Student: The target is a SAM domain-containing protein from Clupeocephala: MLVLRPGEAFTVYHTSPTLSSLSKPVVLWTQQDVCKWLKKHCPHNYLTYVEAFSHHAITGRALLRLNGEKLERMGIVQETLRQEVLQQVLQLQVREEVRNLQLLSRSE

The starting nanobody is: QLQLVESGGGLVQPGGSLRLSCAASGFTFNDYIMAWVRQPHGKGLEYIATIAQGNQFKYYSDSVKGRFTISRDNAKNTLYLQMNSLKPEDTAMYYCARLSFLLGGRLLQKGQGTQVTVSS

Tutor: All structures and outcomes here come from computation rather than laboratory measurement.

Student: Numbering sequentially along each chain, the first binder mutation is L102I. Leu102 has no stable contact with the target. What happens?

Tutor: Predicted affinity rises, and this becomes the baseline, the best design so far. Ile102 has no stable contact either, and binder Phe101 loses a backbone hydrogen bond to target Arg65, so the contacts don't explain the gain.

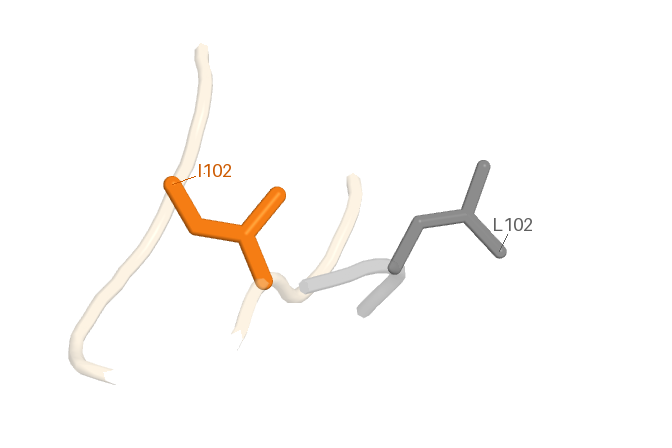
L102I, with the old side chain gray and the new one orange; target residues, blue elsewhere, are too distant to draw. These views use one predicted model apiece and draw its polar contacts as dashes; only those that persist from model to model count as bonds in the text.

Student: What about Y59M? Tyr59 hydrogen-bonds to target Gln91 and lies against Val94, Arg95 and Val98.

Tutor: Computed binding is about the same, so Tyr59 stays. Methionine keeps the packing without the hydrogen bond, while other contacts come and go. That suggests covering this helical surface matters more than the bond.

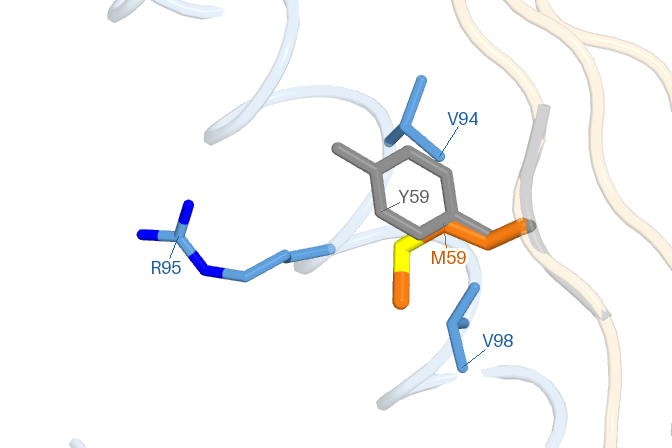
Y59M beside target Val94, Arg95 and Val98, with the old binder overlaid on the new pose.

Student: And L103Q, where the leucine has no lasting hold on the target?

Tutor: It is a better predicted binder and is carried forward. Gln103 finds no lasting partner either. A polar side chain may suit an exposed spot, but the contacts offer no explanation.

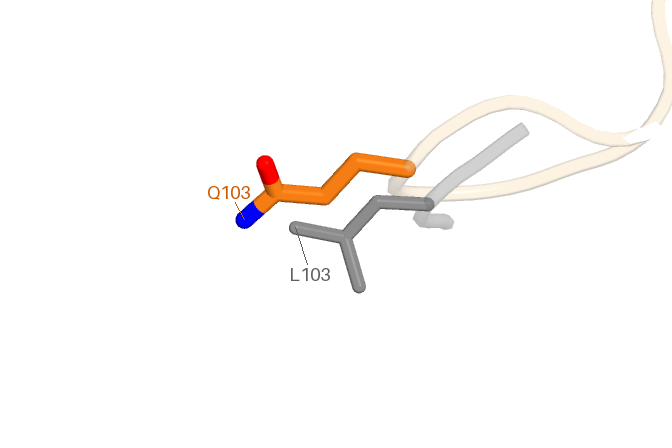
L103Q, with the old binder overlaid on the new pose and no target residue near enough to draw.

Student: Binder Phe57 rests against target Gln87, Leu90, Gln91 and Val94. How does F57I fare?

Tutor: Computed binding goes down sharply, and Phe57 stays. The variant cannot be placed reliably on the target. Isoleucine is also hydrophobic, but probably cannot span this stretch of helix as a flat ring does.

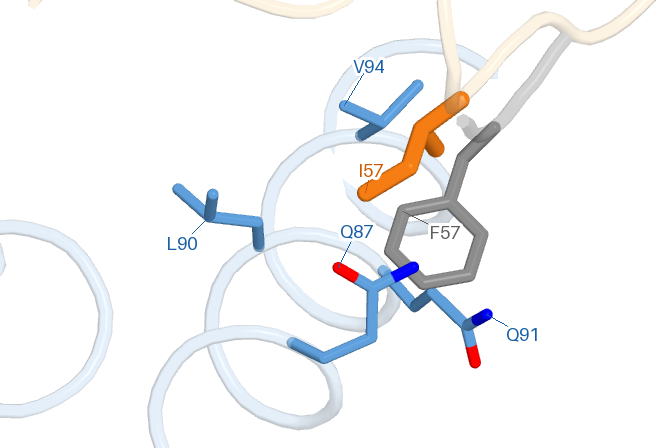
F57I with target Gln87, Leu90, Gln91 and Val94.

Student: Next is G104D, at a glycine with no consistent target contact.

Tutor: Predicted affinity rises, so Asp104 joins the baseline. It lies against target Tyr13. The gain may come from that added contact or a less flexible loop; no salt bridge appears that would credit the charge.

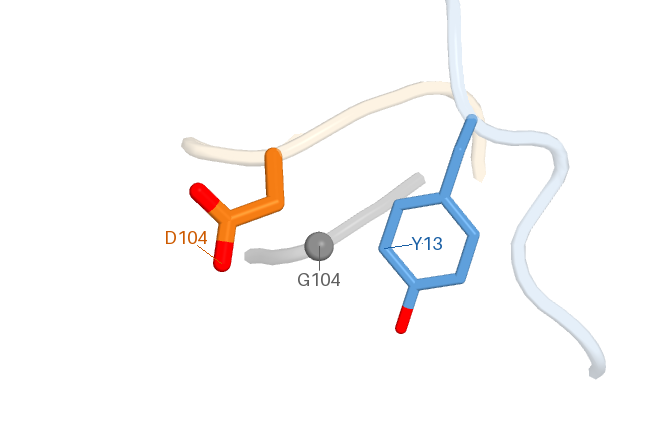
G104D with target Tyr13.

Student: Binder Leu107 only grazes target Ala9 and Phe10. What does L107K do?

Tutor: It is predicted to bind more weakly and is dropped. Lys107 makes no stable contact, and the binder shifts. Binder Phe101 gains a backbone hydrogen bond to target Glu97, while binder Arg106 loses its salt bridge there. The cost may lie in that rearrangement.

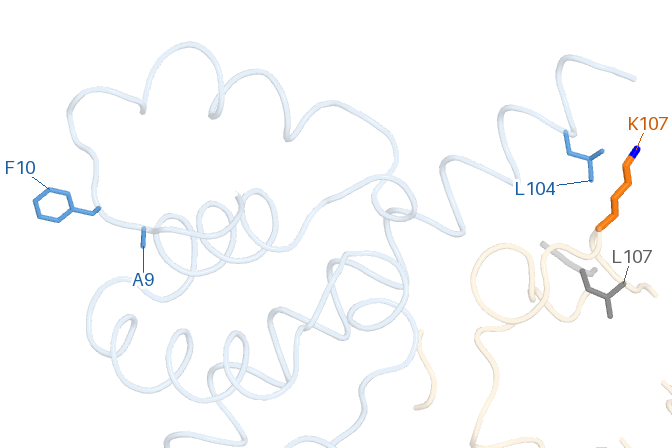
L107K with target Ala9, Phe10 and Leu104.

Student: How about I33V? Ile33 sits against target Gln93, Val94 and Glu97.

Tutor: Predicted affinity falls steeply, so Ile33 remains. Valine still reaches Val94 and Glu97 but loses Gln93. Isoleucine's extra carbon seems to fill an important space against the helix.

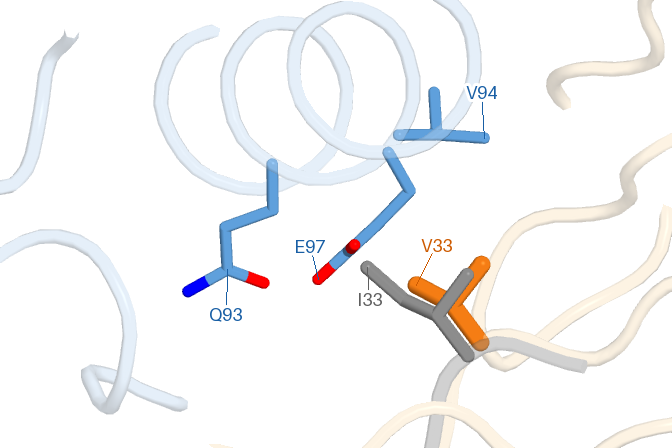
I33V with target Gln93, Val94 and Glu97.

Student: And G105N, where the glycine just brushes target Val12?

Tutor: Computed binding is essentially unchanged, and the baseline keeps glycine. The binder shifts, and Asn105 has no steady partner, so its amide apparently adds little.

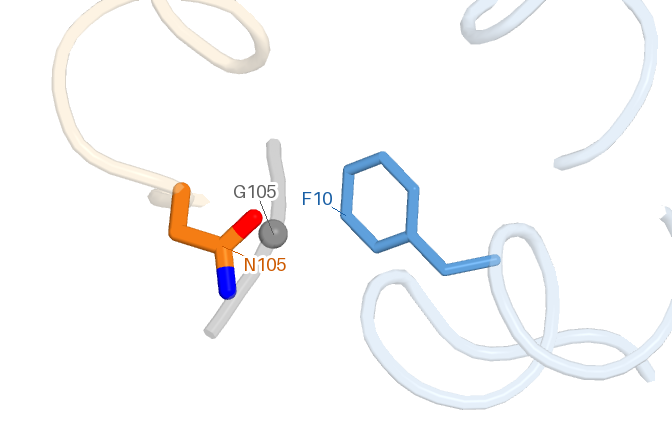
G105N near target Phe10, with the old binder overlaid on the new pose.

Student: This round returns to binder Ile33, against target Gln93, Val94 and Glu97. What comes of I33W?

Tutor: It is a far poorer predicted binder and is set aside. No dependable bound arrangement emerges. The bulky indole probably cannot fit the space that isoleucine occupies.

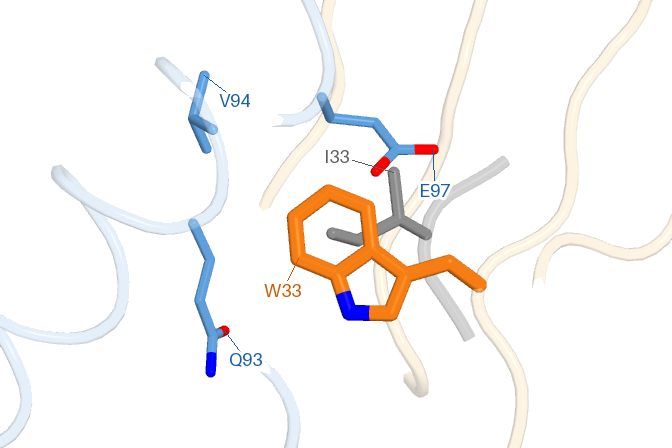
I33W with target Gln93, Val94 and Glu97.

Student: Binder Phe101 currently leans on target Leu64 and Arg65. What happens with F101K?

Tutor: Computed binding goes down a long way, so Phe101 is retained. Lysine only skims target Leu64 and Glu97. A thin, charged chain seems a poor substitute for the ring's surface, even with a glutamate nearby.

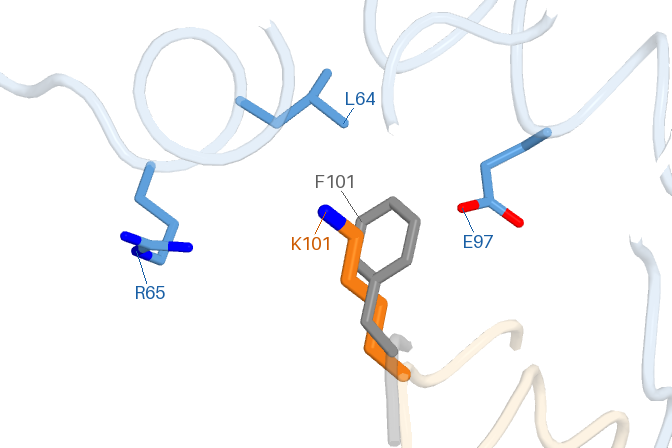
F101K with target Leu64, Arg65 and Glu97.

Student: What of Q53N? Gln53 forms a hydrogen bond with target Gln93.

Tutor: The variant is predicted to bind much more weakly, and Gln53 stays. Asn53 has no stable target contact. It carries the same amide on a chain one carbon shorter, probably too short to make the bond.

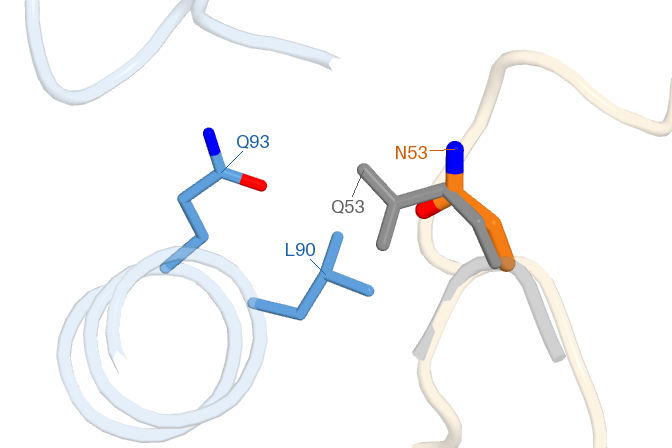
Q53N with target Leu90 and Gln93.

Student: I33L swaps in an isomer at the position touching target Gln93, Val94 and Glu97. How does it do?

Tutor: Predicted affinity falls sharply, leaving the baseline as it is. Leucine touches the same residues, but the binder shifts: its Tyr47 loses a backbone hydrogen bond to target Ser105, and its Tyr59 leaves target Val94. With valine and tryptophan, this suggests that both size and branching matter here.

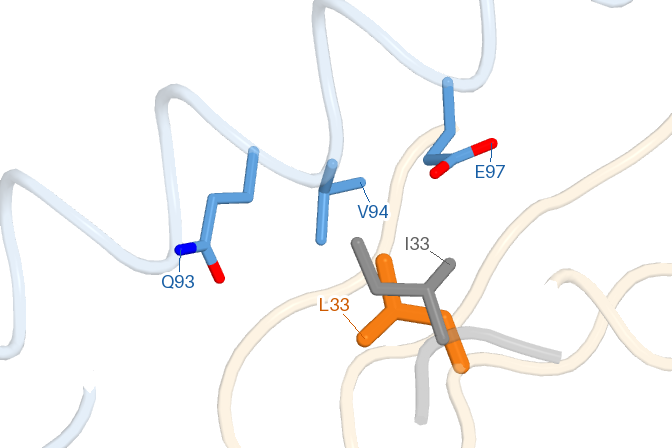
I33L with target Gln93, Val94 and Glu97.

Student: Binder Arg106 has a salt bridge to target Glu97, a backbone hydrogen bond with Val12 and contact with Asn100. What does R106F do?

Tutor: Computed binding goes up greatly, giving a new baseline. Phe106 gives up the salt bridge, keeps the backbone bond and Asn100 contact, and settles against target Val12 and Leu104. Binder Phe101 also gains contact with target Gln93, Glu96 and Glu97. Nonpolar packing between the target's strand and helix is probably worth more than the charge pair.

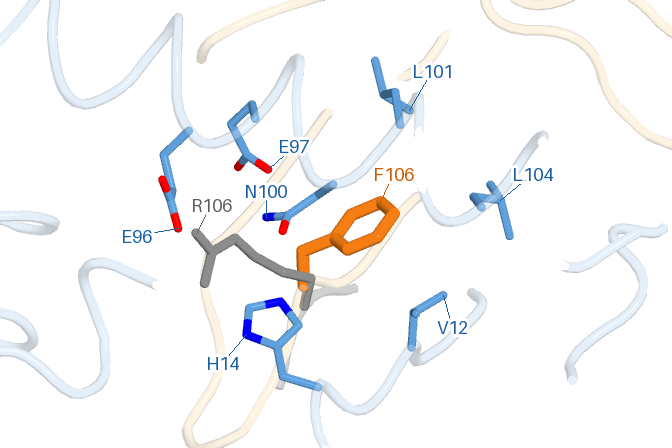
R106F with target Val12, His14, Glu96, Glu97, Asn100, Leu101 and Leu104.

Student: And T50Q? Thr50 meets target Val94 and Val98.

Tutor: That makes a much poorer predicted binder, so Thr50 is kept. The variant's placement is uncertain. A longer polar side chain may crowd the valines and bury its amide without a partner.

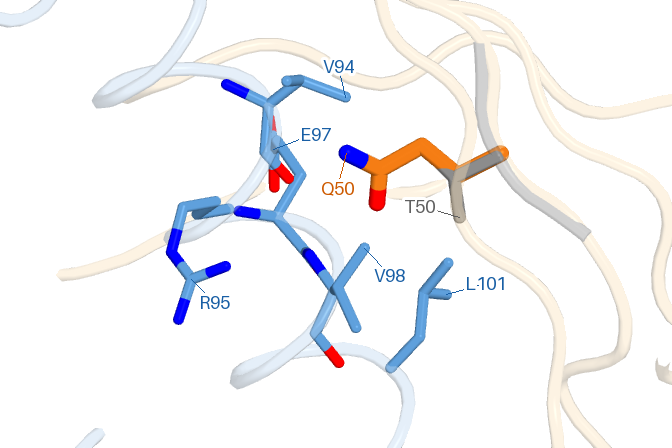
T50Q overlaid on the earlier pose, with target Val94, Arg95, Glu97, Val98 and Leu101.

Student: What does F101K do on this baseline, where Phe101 contacts target Leu64, Gln93, Glu96 and Glu97?

Tutor: Predicted affinity again falls steeply, and the mutation is dropped. This time there is no reliable bound model. The neighboring glutamates apparently cannot compensate for losing the ring.

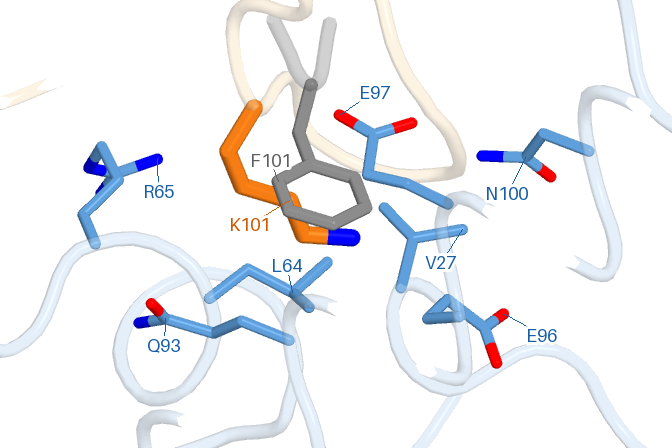
F101K overlaid on the earlier pose, with target residues including Leu64, Gln93, Glu96 and Glu97.

Student: And F101Y, starting from those same contacts?

Tutor: Computed binding goes down, though less than with lysine, and Phe101 stays. Tyrosine keeps target Leu64 and hydrogen-bonds to Asn100, but loses Gln93, Glu96 and Glu97. Elsewhere, contacts form with target Phe10 and Thr11, while binder Phe57 leaves target Gln87 and binder Tyr59 loses its bond to target Gln91. The hydroxyl may pull the ring out of its favored position.

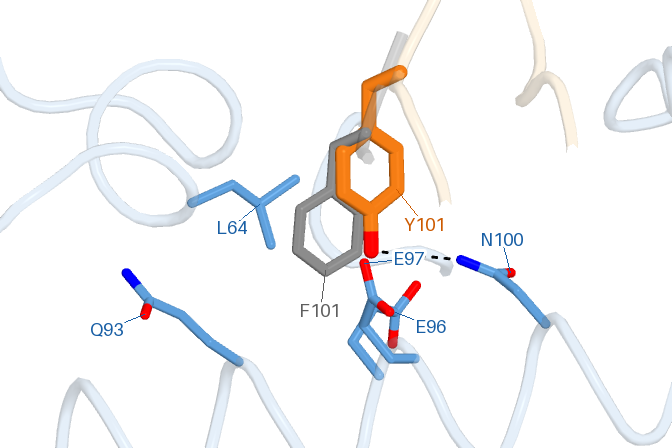
F101Y with target Leu64, Gln93, Glu96, Glu97 and Asn100.

Student: Binder Gln103 now makes a backbone hydrogen bond to target Arg61. How does Q103W compare?

Tutor: Predicted affinity holds about level, so Gln103 remains. Tryptophan keeps the bond and lies against Arg61, and the binder gains contacts with target Thr11 and Glu8. Added contacts need not improve a prediction, and these don't reveal why.

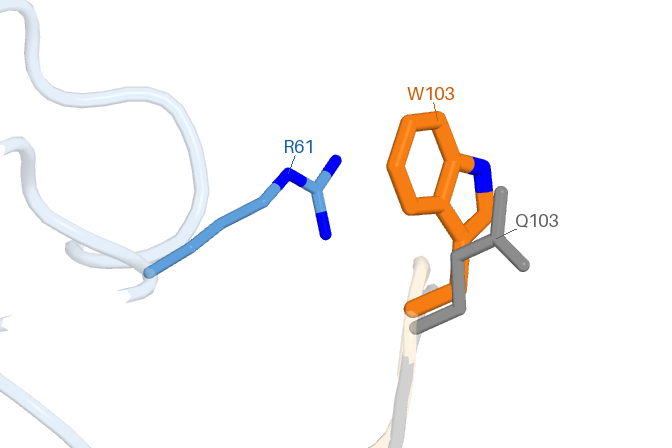
Q103W with target Arg61.

Student: What about A52I, where the alanine touches target Val94?

Tutor: It is predicted to bind far more weakly, so Ala52 stays. No trustworthy placement emerges. A methyl group probably fits where a larger, branched chain would push the helix away.

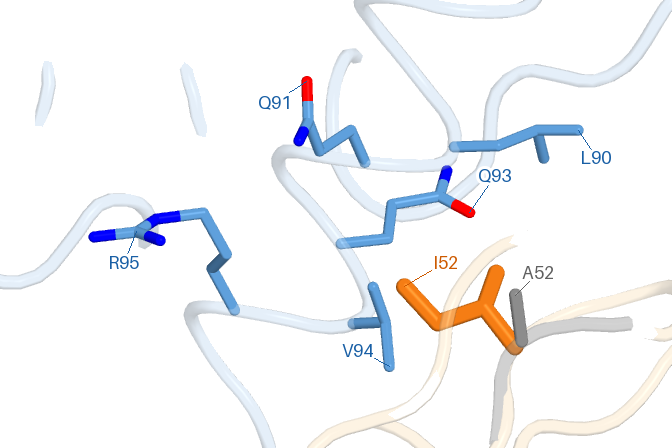
A52I overlaid on the earlier pose, with target Leu90, Gln91, Gln93, Val94 and Arg95.

Student: Which design ranks highest overall?

Tutor: The one combining L102I, L103Q, G104D and R106F. It is a far better predicted binder than the start, with a confidently modelled interface. Its sequence is: QLQLVESGGGLVQPGGSLRLSCAASGFTFNDYIMAWVRQPHGKGLEYIATIAQGNQFKYYSDSVKGRFTISRDNAKNTLYLQMNSLKPEDTAMYYCARLSFIQDGFLLQKGQGTQVTVSS

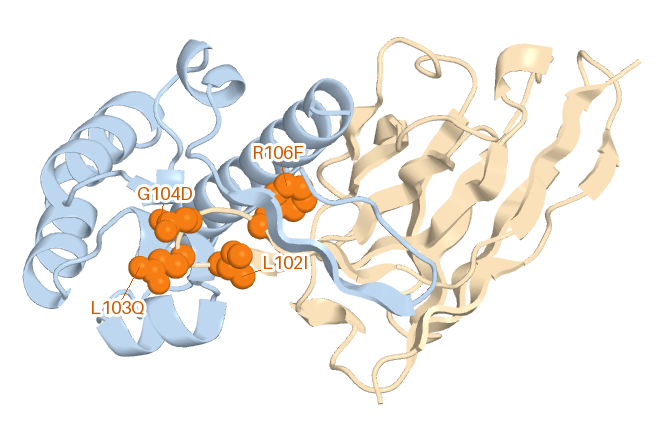
The final complex, with the target pale blue, the binder pale orange and side chains that differ from the start as orange spheres.

Student: So what does this target want from a binder?

Tutor: The predictions favor a close, largely nonpolar fit along the target helix from Gln87 to Ser105. On the binder, that means isoleucine at 33, small residues at 50 and 52, phenylalanine at 57 and 101, and glutamine's reach at 53. Binder Tyr47 and Leu99 also line the helix, though neither is varied.

They also favor phenylalanine over arginine at binder position 106, bridging target Val12 and Leu104. Around it, the backbones of binder Asp104, Phe106 and Leu108 pair with those of target His14, Val12 and Phe10. Binder Ile102 and Gln103 rank above leucine for unclear reasons, and positions 59, 103 and 105 allow some variation.

The predictions argue against reshaping binder Ile33, enlarging Thr50 or Ala52, shortening Gln53, removing the rings at 57 or 101, adding a hydroxyl to Phe101, or placing lysine at 101 or 107.